# Editing a nanobody against an Alteromonas helix-turn-helix transcriptional regulator

Target, a helix-turn-helix transcriptional regulator from Alteromonas (possibly one domain): MQSLSHPPHPGQYFQDKYLFKGKATLTELASAMSISTTLALEFSHGLLDVDYPKAVALGRYTKTSPTFWLALQREYDEHIADFIKQVESFRPEEVVQLHNVA

Starting nanobody, numbered sequentially: QVQLVESGGGLVQAGDSLRLSCAASGRALGQGVMGWFRQALGKEREFVAVITYRIRRTYYTDSVKGRFTISRDNAKNTVYLQMNSLKPEDTAVYYCARLRPGYFPRLFEPSGYAYWGQGTQVTVSS

Predicted structure:
């Protein structure tokens, strides 16, 4: 059964909790992470994964622990993988039903 | 700036094999969930296979299960589709795509994917 909600990618979390709330700008994020504004935008859309250096930079910028950002990345990756595993375990009729809902 | 490029398509006979490749132009694009889709003439684009990135999982549409294998080489930012025992109904333009991350990722639908290659034609004659 496909979940109706998933843990967000860390970039999506940052977009929703920082950018849209006015607590950050793309220019400040790019500077904090030593990347281009284009890459910062891609991060905020969830297209750039969080590794340890990015987690440290995010933690410094947002005054959070690097572990928080790494955990968000892990939870996102695990949820996608677990969804596929669950789909593989369904009976054929159940898989068709899940596919139609999704 | 961000590109997926498919290659390896061609004209083959039923029962033959082909290997498709999908090269991503950058690390951000190549570090994600990737899918293969196909579109036969006059039909809608349909899901073929998906492969995840960090925790490697694969899934296939029923009509290709056991015949097609999706794989990836993360060092080369490349995803592959090995297609064995090809049938005339496998004739289509094959596309690779990169998943749109978000709260509700759609793994098995074209609408769930943000970036697409230009496609490579696979034609299987009887």

All structures and outcomes here were computed, and none was measured.

## Trial 1: R54G, R100G, F104Y

In the starting design, the initial baseline, binder R54 (CDR2) formed salt bridges with target D49 and D77. In CDR3, R100 had no stable contact and F104 grazed target H6. The predicted change in binding was a decrease. No reliable pose emerged. Losing the arginine that paired with the acidic residues was a plausible cause, though it was not tested alone.

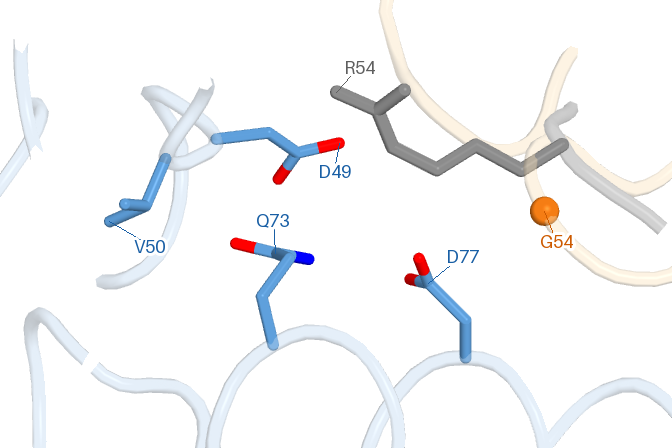
R54G near target D49, Q73 and D77, with the old side chain gray, the new one orange and target residues blue. Dashes in these pictures mark polar contacts in a single prediction; the text follows the consensus of the predictions, so the two can differ.

## Trial 2: L99K, G102K

Both binder positions lay in CDR3, where L99 brushed target Y76 and G102 brushed P7, Q12 and Y76. The edits made the binder less sticky in the prediction, and its placement was uncertain. Long, charged lysines may have been hard to accommodate near the target's aromatic ring.

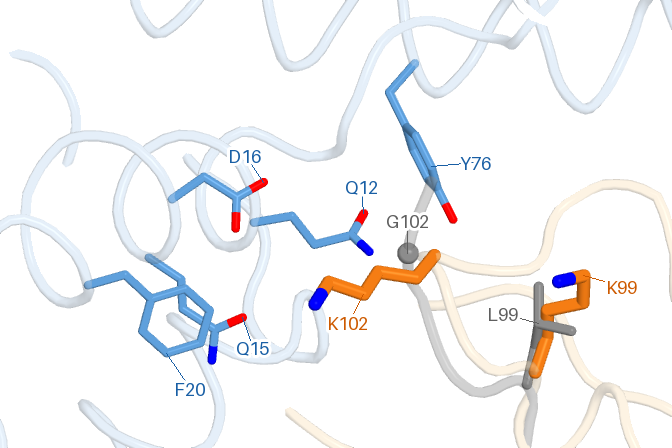
G102K and L99K with target Q12, D16, F20 and Y76.

## Trial 3: I55L, L107S

Binder I55 (CDR2) rested on target D77, E78 and A81, and L107 (CDR3) on the hydrophobic I80, F83 and I84. The pair appeared to impair predicted binding severely, leaving no dependable pose. A small polar serine probably suited that nonpolar helix face poorly, although the changed branching at 55 could also have mattered.

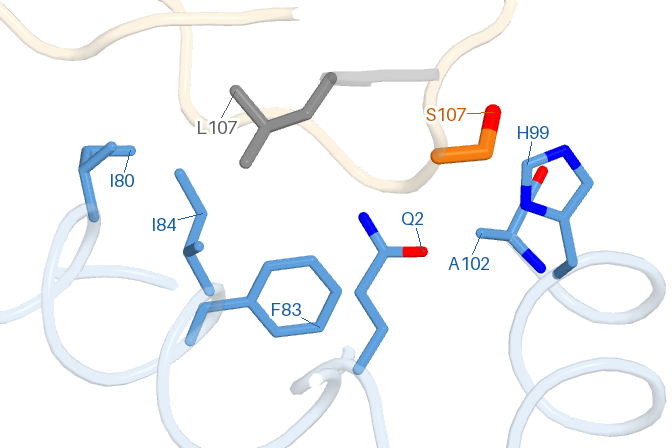
L107S, laid onto the baseline pose, with target I80, F83 and I84.

## Trial 4: T52V, P105S, E109Q

Binder T52 (CDR2) lightly touched target I80 and I84. In CDR3, P105 packed against target I80 and E109 grazed H99. The computed verdict was much worse binding. With no trustworthy pose, the contacts could not explain the loss or assign it to one edit.

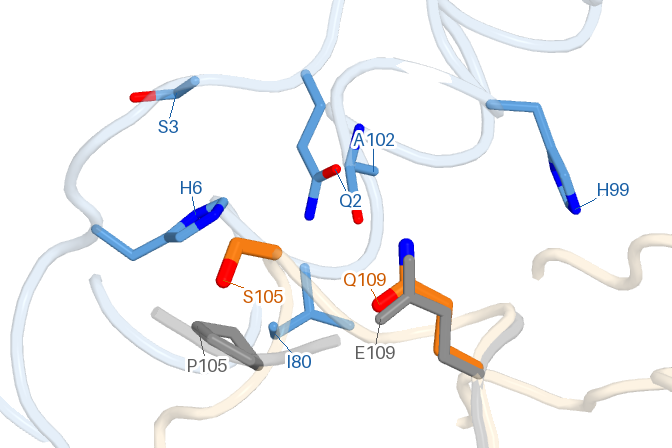
P105S and E109Q, laid onto the baseline pose, with target H6, I80 and H99.

## Trial 5: Y103D, L107P

Binder Y103 (CDR3) lay against target P8, Q12 and D16, hydrogen bonding to D16, while L107 covered I80, F83 and I84. The variant's affinity was estimated to be close to the baseline's, and it was not retained.

In a shifted pose, binder D103 met target H6 and made a backbone hydrogen bond with H79, and the still nonpolar P107 kept I84. New hydrogen bonds from binder Q31 and R57 to the target backbone may have offset the lost packing.

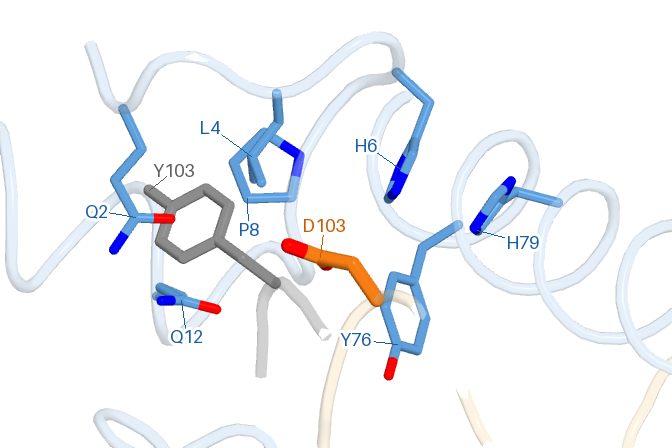
Y103D with target H6, P8, Q12 and H79.

## Trial 6: Y53H, G102S, E109H

These binder residues all made marginal contacts: Y53 (CDR2) with target D49, G102 with P7, Q12 and Y76, and E109 with H99. Predicted binding showed essentially no change, so the baseline stood.

Binder H53 hydrogen bonded to target D49, S102 only grazed Q12, and H109 found no lasting partner. The new bond may have been balanced by binder Y103 losing its packing on target D16, and F108 on F83.

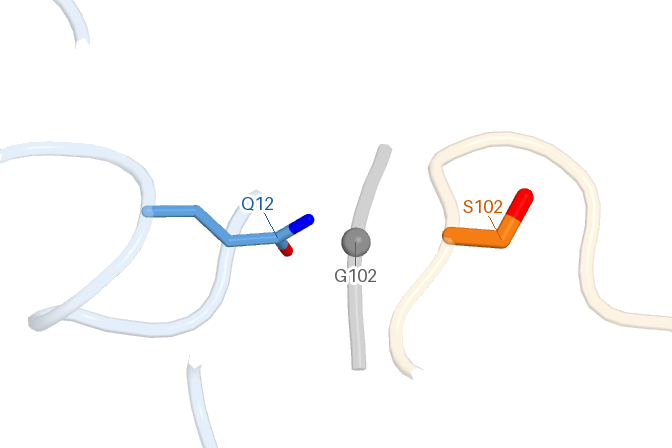
G102S beside target Q12.

## Trial 7: F104Y, P105E

Binder F104 skimmed target H6, and P105 sat on I80. The edits left the modelled binder about as sticky as before and were not kept.

Binder Y104 packed against target H6, H79 and I80, and E105 hydrogen bonded to H6. Meanwhile, binder Y103 lost target P8, Q12 and D16, suggesting that the loop had traded one set of contacts for another.

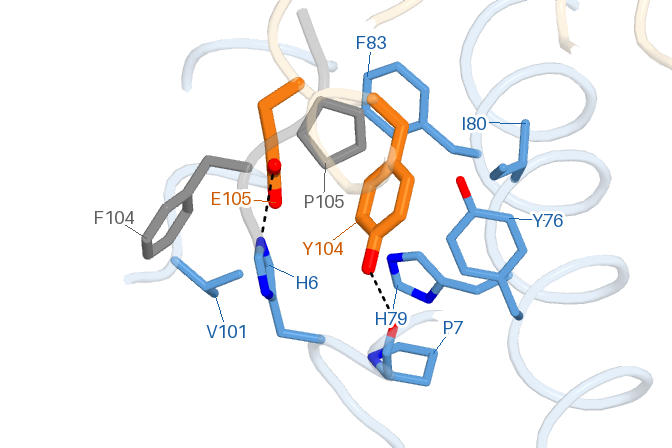
F104Y and P105E, with the old binder laid onto the new pose, near target H6, H79 and I80.

## Trial 8: F108Y, E109D

Binder F108 (CDR3) nestled against target F83, V87 and H99, and E109 brushed H99. The edits appeared to weaken predicted binding, and the pose was unresolved. A hydroxyl in largely nonpolar surroundings may have been costly, but the shorter acid at 109 could not be excluded.

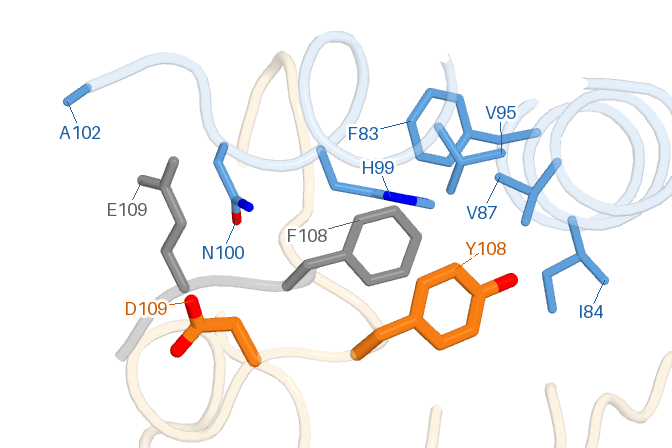
F108Y and E109D with target F83, V87, V95 and H99.

## Trial 9: I55A, G102F, E109D

Binder I55 packed on target D77, E78 and A81, while G102 lay loosely by P7, Q12 and Y76, and E109 by H99. The computed verdict on binding was a worsening, with no settled pose.

Alanine offered less packing surface, and phenylalanine may have crowded position 102, where variants with lysine had also lost ground but one with serine had not. E109D was again a possible contributor.

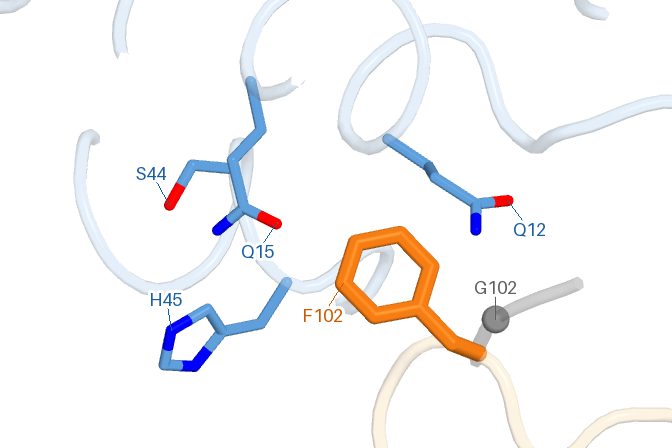
G102F with target Q12, Q15, S44 and H45.

## Trial 10: A28S, R54L, P101A

Binder A28 (CDR1) touched target L47, R54 paired with D49 and D77, and P101 (CDR3) lay on G46 and L47. Affinity was estimated to be far lower than the baseline's, and no credible pose was found. As in trial 1, the charge at 54 was gone, although reduced packing around target L47 was an equally possible cause.

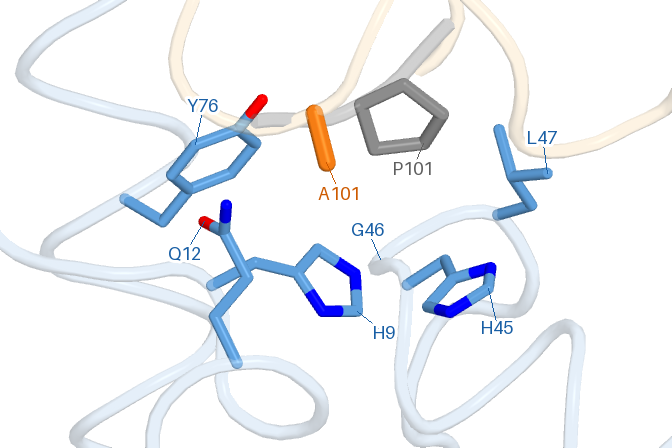
P101A with target Q12, G46, L47 and Y76.

## Trial 11: Y59L, P105R, E109W

Binder Y59 (CDR2) contacted target V87 and E88, P105 contacted I80, and E109 grazed H99. Predicted binding increased, and this variant became the baseline.

The pose shifted, and binder L59 kept target E88. Binder R105 packed along target F83, V96 and L98 and hydrogen bonded to the L98 backbone, while W109 covered P92, E93 and V96. These large side chains probably helped by engaging the target's C-terminal region, though no edit was isolated. Binder Y103 lost target P8 and Q12.

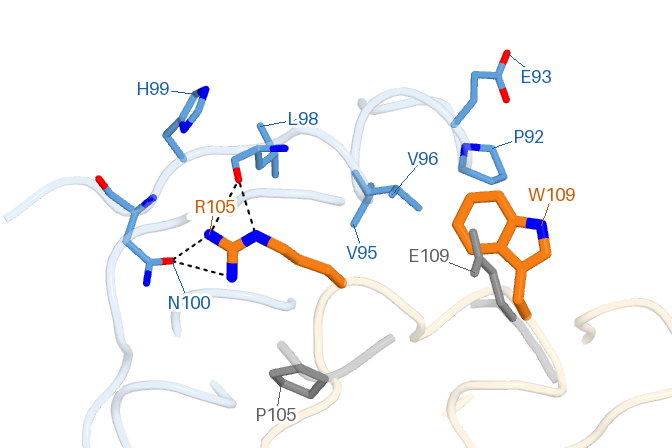
P105R and E109W, with the old binder laid onto the new pose, near target P92, E93, V96 and L98.

## Trial 12: Y103D, Y115M

Binder Y103 now lacked a stable contact, and Y115 (CDR3) rested on target L47. The edits rendered the binder stickier in the prediction, and both were carried forward.

Binder D103 also had no steady partner, whereas the flexible M115 reached target E42 as well as L47. The pose moved again, adding backbone hydrogen bonds between binder G32 and target D49, and binder R98 and target G46, but breaking binder R54's salt bridge to D49. The gain may have come from this reseating more than from either side chain's contacts.

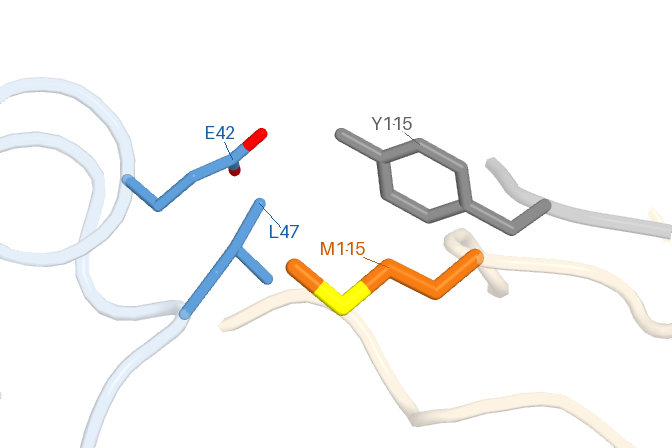
Y115M with target E42 and L47.

## Trial 13: P101T, R105S

Binder P101 packed against target Q12, G46, L47 and Y76. Binder R105 lay on target V96 and L98, hydrogen bonding to the L98 backbone. The pair appeared to impair predicted binding and was dropped.

Binder T101 gained hydrogen bonds to target Q12 and the H45 backbone but lost L47, and S105 retained only V96. The new polar contacts evidently did not repay serine's shorter reach, the loss of proline's rigid ring, or both.

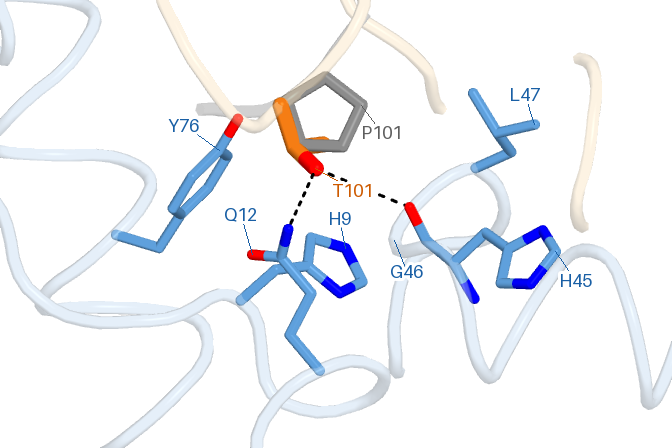
P101T with target H9, Q12, H45, G46, L47 and Y76.

## Trial 14: R56G

Binder R56 (CDR2) had no persistent contact with the target. The computed verdict was improved binding, and the edit entered the baseline.

G56 made no stable contact either, but binder T52 gained packing on target A81, and R54 regained its salt bridge with D49 while losing packing on D77. The effect was probably indirect: glycine's flexibility, or one less charge among neighbouring arginines, may have let CDR2 settle.

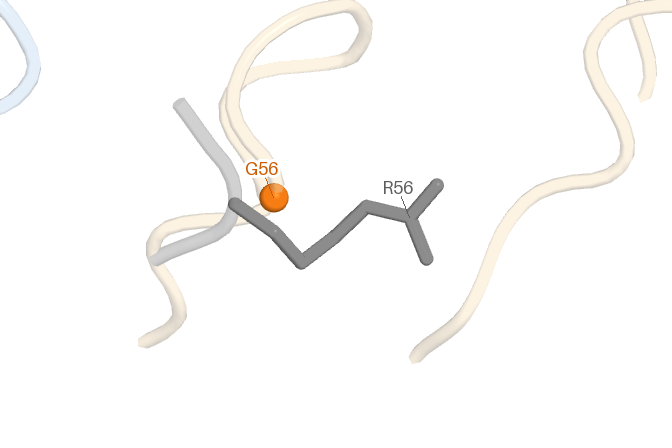
R56G, with no target residue close enough to be drawn.

## Trial 15: T52R

Binder T52 now sat against target A81. The variant's affinity was estimated to be far below the baseline's, with no reliable pose. This single edit suggested that the space against the helix was too tight for a long, charged side chain.

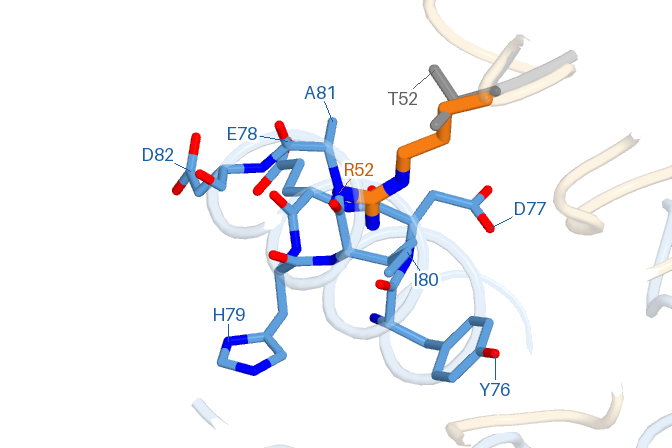
T52R, laid onto the baseline pose, with target D77, I80 and A81.

## Trial 16: R106Q

Binder R106 (CDR3) had no steady target partner. Predicted binding was about unchanged, and the edit was not adopted. Q106 merely brushed target V96, consistent with a peripheral position.

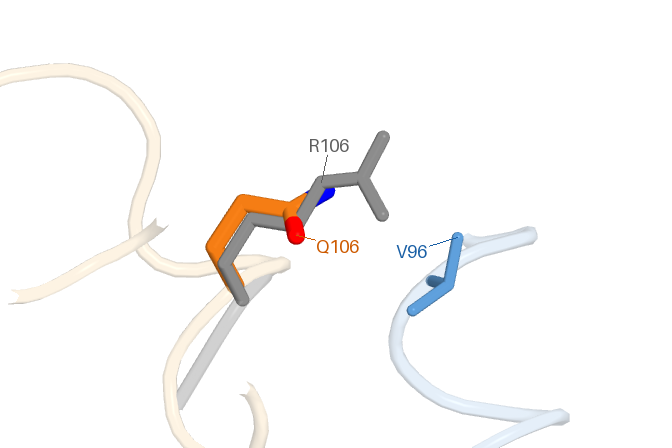
R106Q beside target V96.

## Final design

The best design came from trial 14 and carried R56G, Y59L, Y103D, P105R, E109W and Y115M. It was predicted to bind far better than the start, with a confidently modelled interface.

Final sequence: QVQLVESGGGLVQAGDSLRLSCAASGRALGQGVMGWFRQALGKEREFVAVITYRIGRTLYTDSVKGRFTISRDNAKNTVYLQMNSLKPEDTAVYYCARLRPGDFRRLFWPSGYAMWGQGTQVTVSS

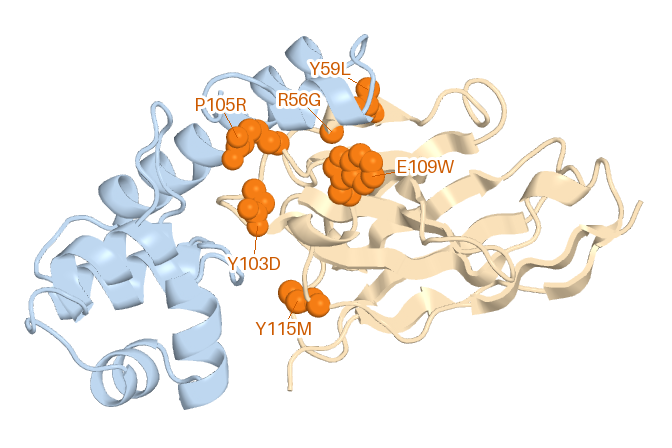
The final complex, with the target pale blue, the binder pale orange and side chains that differ from the start as orange spheres.

## What the predictions favor

The predictions favored mainly nonpolar cover for the target helix bearing Y76, I80, A81, F83 and I84, supplied by binder V33, I55, L99, F104 and L107, with a compact threonine at 52. Positive charge suited the acidic residues nearby: binder R54 paired with target D49 and D77, and R98 with D49. Binder P101 fitted against target Q12, G46 and Y76.

The target's C-terminal region appeared to reward large side chains, with binder F108 and W109 on P92, V95 and V96, and R105 on V96 and V101. Glycine was preferred to arginine at binder position 56, despite making no stable contact.

The clearest edit to avoid was arginine at binder position 52. On the weaker evidence of combined edits, the predictions also disfavored removing R54 or P101, bulk at 102, serine at 105 or 107, and tyrosine at 108.